Residue replacements in a nanobody against the UPF0235 protein SacazDRAFT_01439

The target was the actinomycete UPF0235 protein SacazDRAFT_01439, or possibly one domain of it: MRFAVRVKAGAKRDVVGGTWNGALGEALVVSVRAPAVDGKANAAVCTVLAHAFGVRARDVTVVKGQRSRDKLVELPDGGGTADRLAELRDAETRGSG

The starting binder was a nanobody (VHH) of 126 residues: EVQLVESGGGVVQPGGSLRLSCAASGFTFSDYFMHWVRQAPGKGPEWVSSIGSRGLLKLYADSVKGRFTISRDNSKNTLYLQMNSLRPEDTALYYCARTRLFLPPPLVIAVAMKYSSQGTLVTVSS

Backbone model:
Amino acid sequence: MRFAVRVKAGAKRDVVGGTWNGALGEALVVSVRAPAVDGKANAAVCTVLAHAFGVRARDVTVVKGQRSRDKLVELPDGGGTADRLAELRDAETRGSG
Amino acid sequence: EVQLVESGGGVVQPGGSLRLSCAASGFTFSDYFMHWVRQAPGKGPEWVSSIGSRGLLKLYADSVKGRFTISRDNSKNTLYLQMNSLRPEDTALYYCARTRLFLPPPLVIAVAMKYSSQGTLVTVSS
Repeated sequence: MRFAVRVKAGAKRDVVGGTWNGALGEALVVSVRAPAVDGKANAAVCTVLAHAFGVRARDVTVVKGQRSRDKLVELPDGGGTADRLAELRDAETRGSG
Repeated sequence: EVQLVESGGGVVQPGGSLRLSCAASGFTFSDYFMHWVRQAPGKGPEWVSSIGSRGLLKLYADSVKGRFTISRDNSKNTLYLQMNSLRPEDTALYYCARTRLFLPPPLVIAVAMKYSSQGTLVTVSS
């Protein structure tokens, strides 16, 4: 399954959740501590997405936008993957309490 | 005041089952990801399982896959952990935790330990 992500490199912590609406449409927000240096941020994105989707990091691929904040990623579709993506997109990054 | 209260622990034989509960109050339960973390005596804490706010995302540590099932009932503000085929290495104090976003297991552990309640004790012995 392929989907758009918006990457925040050099963030305070690794987190996944929320939606960025941009030129690629609805993108999942992925924040990683790793700096925006080629390879480091991409590896961190694959690792945190692997955790979030319950897949192996080696099975997560950045298929487009390897040098862009706006990336297209691919990971195995295990039958519930679209629902997990939707739930992660619906998470709020703003405090509401 | 935000409260998470664990219950359902006890003493069981290997191969037995227990169902843990985590009763939540003081916040909008359905807005949060929920997690189980455990700590065996004399060992560091270990992430066990996580569930998304609507129960669609469910994740398990390799050590418990196929034996434990995480669930939630948002109408009762309650998180559950069904534990089957229990082993002595499952003996631990079990805690629940909440996060607003998905956090990887080391950060979940940090949240759970910083805001820990009393937990609920599971003892698996023959």

The site comprised a target strand at Val15 and Val16, helices bearing Val48 to Phe53 and Asp83 to Asp90, and adjoining loops. Binder residues 54 to 58 lay along the second of these helices, hydrogen bonding through their backbone to target Glu87 and Arg84, while binder residues 101 to 105 covered the strand and the first helix. Numbering is sequential along each chain and follows no antibody scheme, and residues belong to the binder unless marked as the target's. All structures and effects on binding were computed, so they are plausible estimates and not measurements. Each variant was compared with the best design so far, called the reference.

Arginine in place of Lys114 likely made the binder neither tighter nor looser than the starting design, which remained the reference. Neither positive side chain had a lasting contact with the target. Pro105 lost its contact with target His51, at no evident cost.

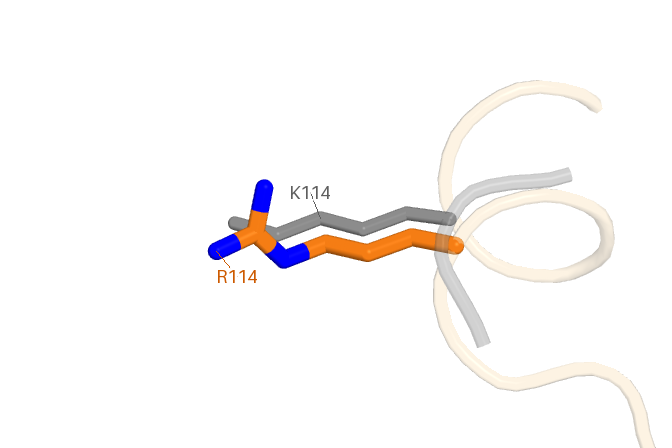
Arginine in place of Lys114, with the old side chain gray and the new one orange; target residues, blue in close-ups, are too distant to appear here. Dashes in these pictures mark polar contacts in a single prediction; the description keeps to bonds found in a majority of the models.

With leucine in place of Lys58 and glutamine in place of Leu103, predicted affinity increased, and this variant became the reference. Position 58 kept its backbone hydrogen bond to target Arg84, position 103 still rested on target Val15, and Arg100 gained a contact with target Glu92. Removing a positive charge near target Arg84 may have helped, but neither replacement was tried alone.

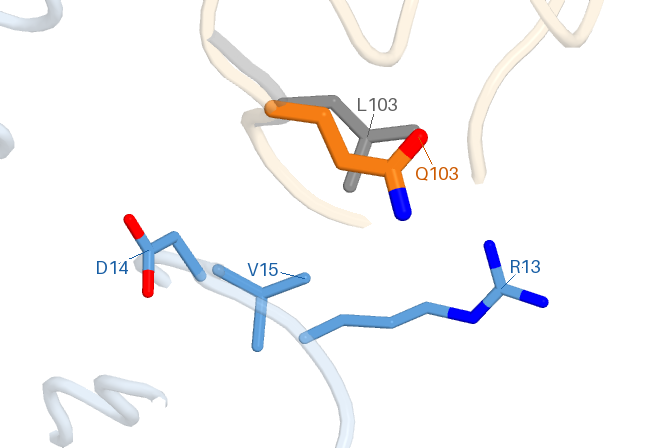
Glutamine in place of Leu103, with target Arg13, Asp14 and Val15.

Aspartate in place of Ser53 gave weaker modelled binding than the reference and was not kept. Serine had only grazed target Glu87, whereas aspartate brought a negative charge close to that acidic side chain. Repulsion may have outweighed any benefit in this particular sequence.

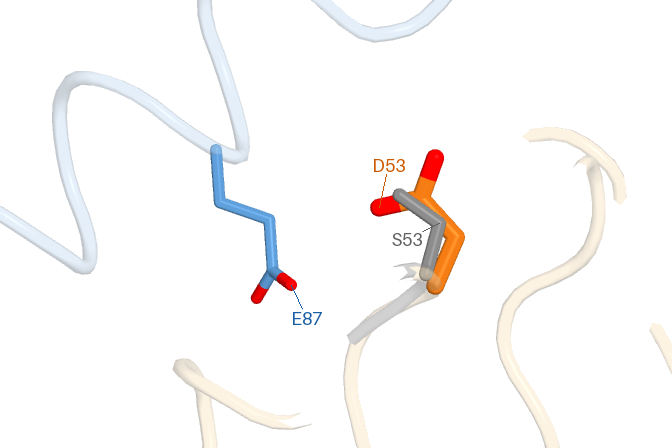
Aspartate in place of Ser53, with target Glu87.

When glycine was introduced in place of Arg54 and aspartate in place of Leu56, the prediction was a large impairment, and both were discarded. The original residues had lain against target Glu87 and hydrogen bonded to it through their backbone, with Leu56 also covering target Asp83. The variant could not be placed reliably on the target. Glycine may have loosened the loop and aspartate may have repelled the acidic helix, but their effects could not be separated.

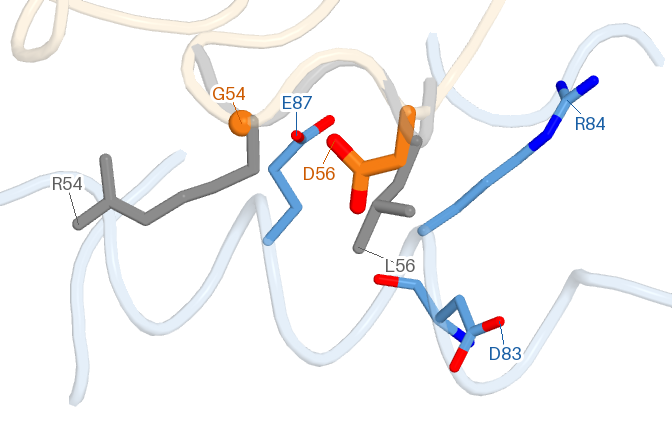
Glycine in place of Arg54 and aspartate in place of Leu56, laid onto the reference pose, with target Asp83, Arg84 and Glu87.

Tryptophan in place of Arg100 was predicted to make a much looser binder, so arginine stayed. Arginine had contacted target Glu92, and tryptophan reached target Arg94, Gly95 and Ser96 as well. The wider contact did not account for the result, although the loss of a positive charge beside the glutamate might.

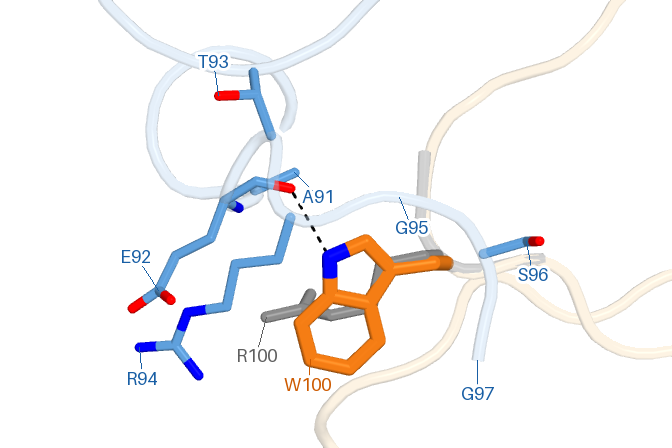
Tryptophan in place of Arg100, with the target loop from Ala91 to Gly97.

With glutamine in place of Leu57, expected affinity fell sharply, and the reference stood. Leucine had combined a backbone hydrogen bond to target Glu87 with a nonpolar contact on target Leu88. No dependable binding arrangement emerged for the variant, possibly because a polar amide was a poor partner for the target leucine.

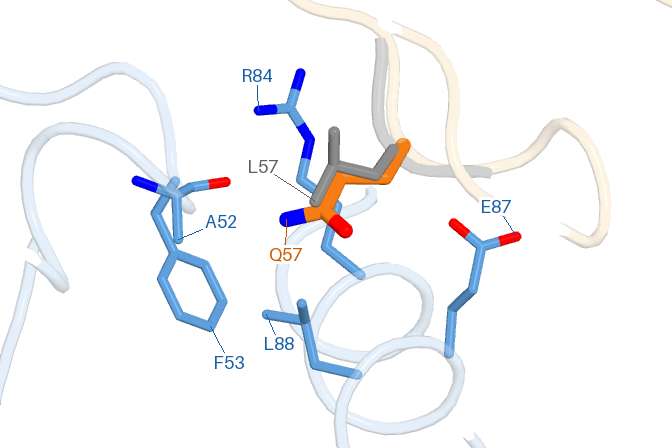
Glutamine in place of Leu57, laid onto the reference pose, with target Ala52, Phe53, Arg84, Glu87 and Leu88.

Glycine in place of Leu101 gave stronger computed binding than the reference and was carried forward. Leucine had pressed against target Val15, Gly17 and Ala91, while glycine only brushed target Val15, Val16 and Ala91 to Thr93. Pro104 also lost a contact with target His51. These diminished contacts did not explain the gain; glycine may have relieved crowding or allowed a more favorable loop shape.

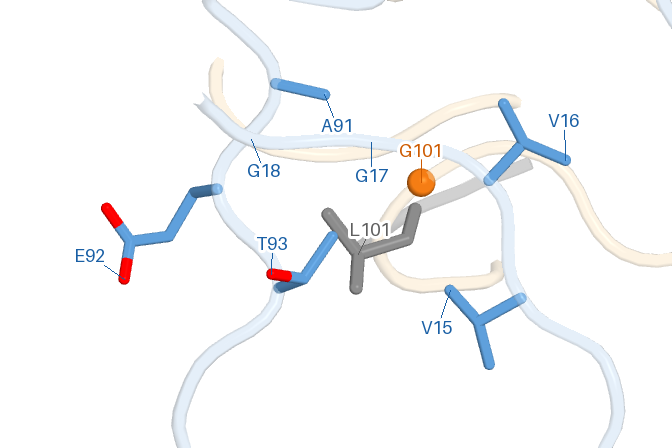
Glycine in place of Leu101, with target Val15 to Gly18 and Ala91 to Thr93.

When arginine in place of Lys114 was introduced into this new reference, the prediction was essentially no change, and lysine was retained. The position again had no persistent contact with the target. Pro104 lost its contact with target Val48 without an apparent penalty.

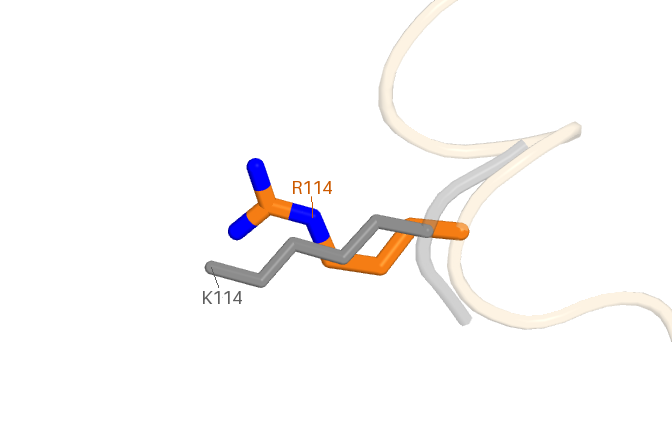
Arginine in place of Lys114, with no target residue near enough to be drawn.

Serine in place of Pro105 made a looser binder in the prediction and was dropped. Proline had only skimmed target His51, and serine held no stable contact. Because so little contact was at stake, proline's restraint of the loop backbone may have been the greater loss.

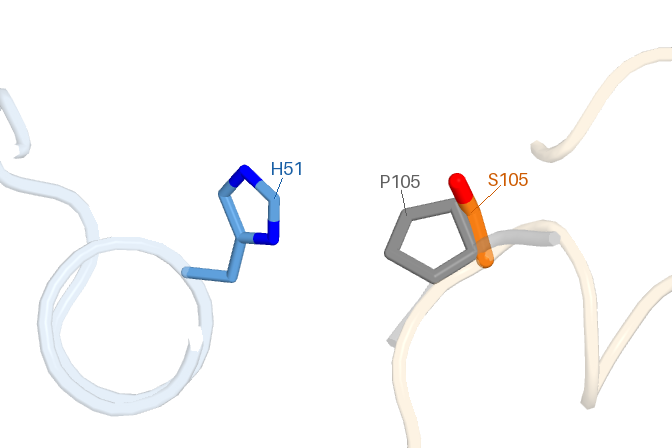
Serine in place of Pro105, with target His51.

With asparagine in place of Pro104, predicted affinity decreased greatly, and proline was kept. Its ring had sat against target Asp14 and Val48, whereas the variant's position on the target was uncertain. A flexible, polar residue probably supplied neither the same compact surface nor the same backbone shape.

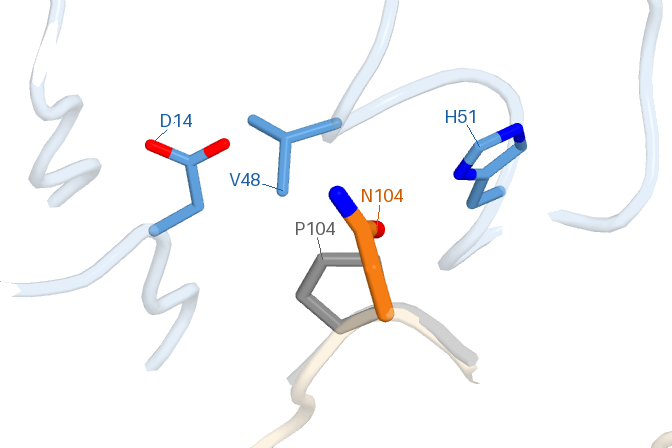
Asparagine in place of Pro104, with target Asp14, Val48 and His51.

Aspartate in place of Leu59 gave far weaker modelled binding than the reference and was rejected. Leucine had covered target Ala52, and no reliable complex was obtained without it. A short, charged side chain was presumably ill suited to the alanine's methyl group, since burying a carboxylate without a polar partner is costly.

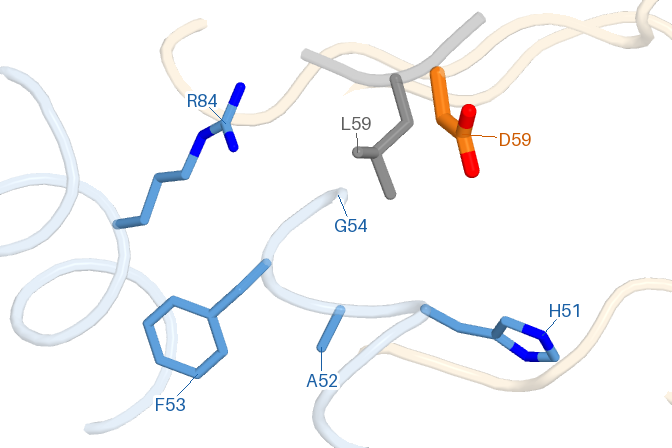
Aspartate in place of Leu59, with target His51 to Gly54 and Arg84.

When phenylalanine was introduced in place of Asp31, the computed verdict was impairment, and aspartate remained. Both side chains lay against target Glu92, and Arg100 gained a contact with target Gly95. Removing an acid beside a glutamate might have been expected to help, so the contacts left this outcome unexplained.

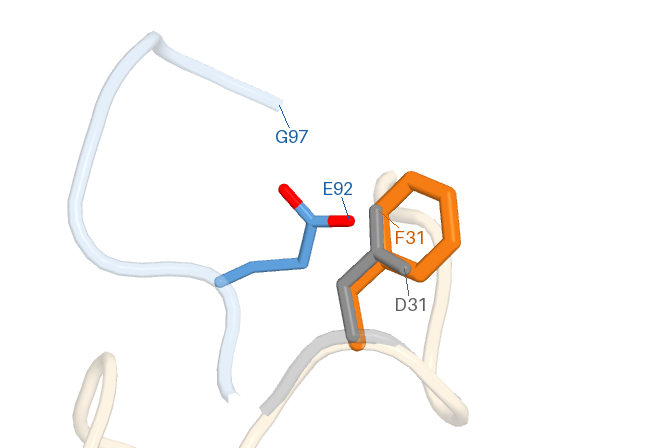
Phenylalanine in place of Asp31, with target Glu92 and Gly97.

Aspartate in place of Ser53, tried again on the current reference, was predicted to make a tighter binder and was adopted. As before, a glancing contact with target Glu87 gave way to two negative charges close together, which offered no reason for a gain. The references in the two attempts differed only in glycine versus leucine at position 101. That change may have altered how the binder sat on the target enough to accommodate aspartate.

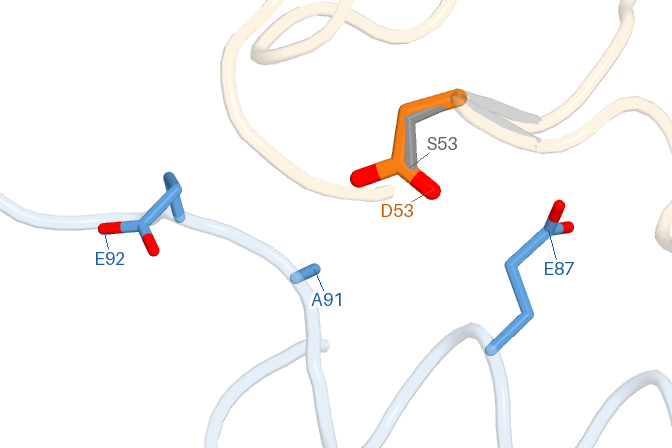
Aspartate in place of Ser53, with target Glu87, Ala91 and Glu92.

With threonine in place of Leu59, expected affinity dropped steeply, and leucine was retained. Leucine had again rested on target Ala52, while the variant found no well-defined position. Threonine is uncharged, so charge alone could not explain both losses here. The shared cause was more likely the removal of leucine's nonpolar reach.

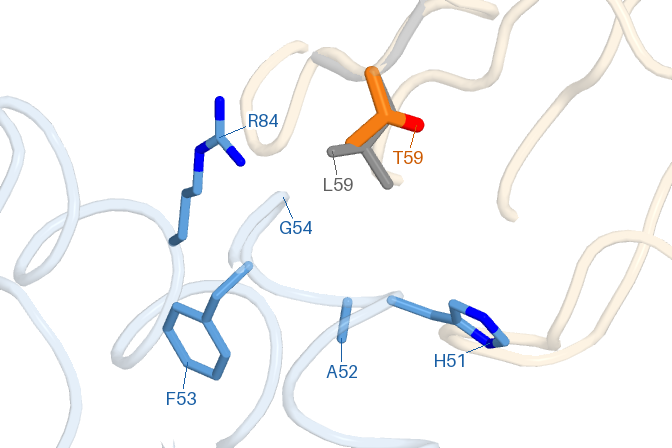
Threonine in place of Leu59, laid onto the reference pose, with target His51 to Gly54 and Arg84.

Isoleucine in place of Asp53 together with phenylalanine in place of Leu57 gave weaker predicted binding than the reference, and neither was kept. Isoleucine removed the charge near target Glu87 and met target Asp90. Phenylalanine preserved the backbone hydrogen bond to target Glu87 and the contact with target Leu88, and also lay against target Ala52, Arg84 and Glu87. Arg54 gained a salt bridge to target Glu87, and Asp31 lost its close approach to target Glu92. These mostly favorable-looking changes did not explain the loss, which could not be assigned to either replacement.

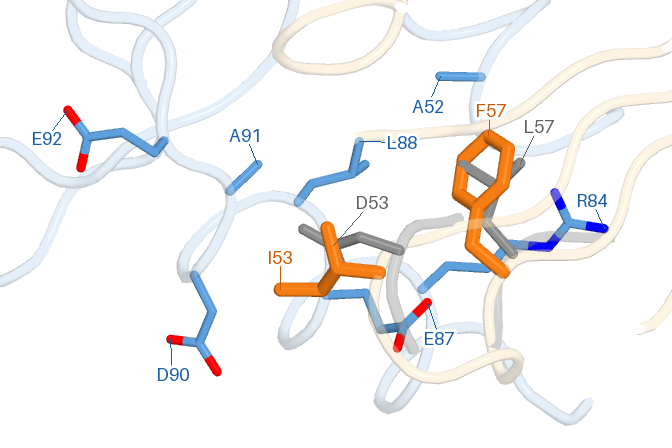
Isoleucine in place of Asp53 and phenylalanine in place of Leu57, with target residues including Ala52, Arg84, Glu87, Leu88 and Asp90.

When alanine was introduced in place of Pro104, the prediction was severe impairment, leaving the reference unchanged. Proline had rested on target Asp14, whereas alanine made only light contact with target Asp14 and His51. A new contact between Leu107 and target Arg13 did not compensate. Losses with both a polar and a nonpolar substitute suggested that the proline ring itself mattered.

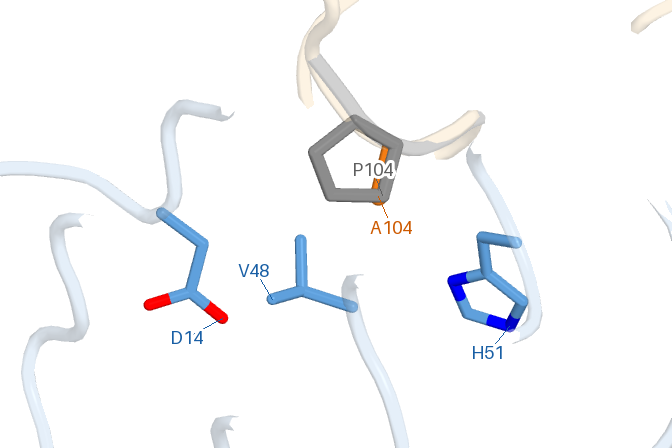
Alanine in place of Pro104, with target Asp14, Val48 and His51.

Asparagine in place of Leu56 together with tryptophan in place of Leu58 was expected to make a far looser binder, and the pair was discarded. Leu56 had covered target Asp83 and Glu87, and the backbone at positions 56 and 58 had hydrogen bonded to target Glu87 and Arg84, respectively. The variant yielded no trustworthy complex. Lost nonpolar surface at 56, added bulk at 58, or both may have unseated this segment.

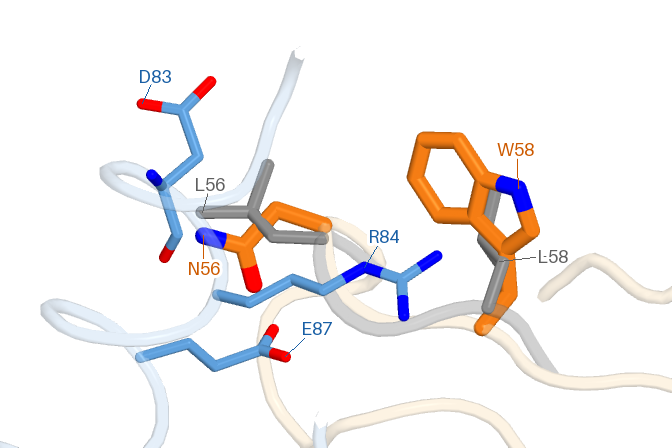
Asparagine in place of Leu56 and tryptophan in place of Leu58, laid onto the reference pose, with target Asp83, Arg84 and Glu87.

The best design carried aspartate in place of Ser53, leucine in place of Lys58, glycine in place of Leu101 and glutamine in place of Leu103. It was predicted to bind far better than the starting design, and its interface was modelled with confidence. Its sequence was: EVQLVESGGGVVQPGGSLRLSCAASGFTFSDYFMHWVRQAPGKGPEWVSSIGDRGLLLLYADSVKGRFTISRDNSKNTLYLQMNSLRPEDTALYYCARTRGFQPPPLVIAVAMKYSSQGTLVTVSS

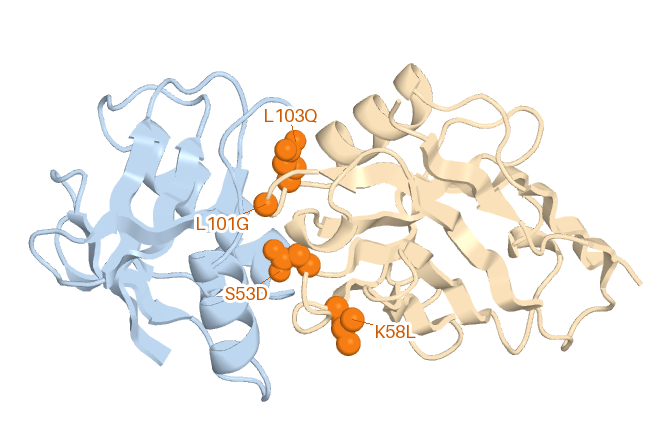
The final complex, with the target pale blue, the binder pale orange and the side chains that differ from the start as orange spheres.

Overall, the predictions favored a binder whose backbone at positions 54 to 58 hydrogen bonded to target Glu87 and Arg84, supported by medium-sized nonpolar side chains. Leu56 covered target Asp83 and Glu87, Leu57 met target Leu88, and Leu59 met target Ala52. In the other main binding loop, they favored arginine at 100 along the target loop from Glu92 to Gly97, glycine at 101, and prolines at 104 and 105, the first against target Asp14. Leu58 and Gln103 were supported only as a pair, and Asp53 only once Gly101 was present. Two aromatic residues also carried the modelled interface but were never varied: Phe33 lay on target Leu88 and Ala91, and Phe102 formed a backbone hydrogen bond with target Val16 while contacting target His51 and Ala52.

The predictions argued against polar side chains at 57 and 59, removal of either proline, and large aromatic residues at 31 and 100. They also disfavored the paired replacements that removed Leu56 or Leu57. More contact was not in itself an advantage at this site, and the value of a replacement could depend on a residue in another loop.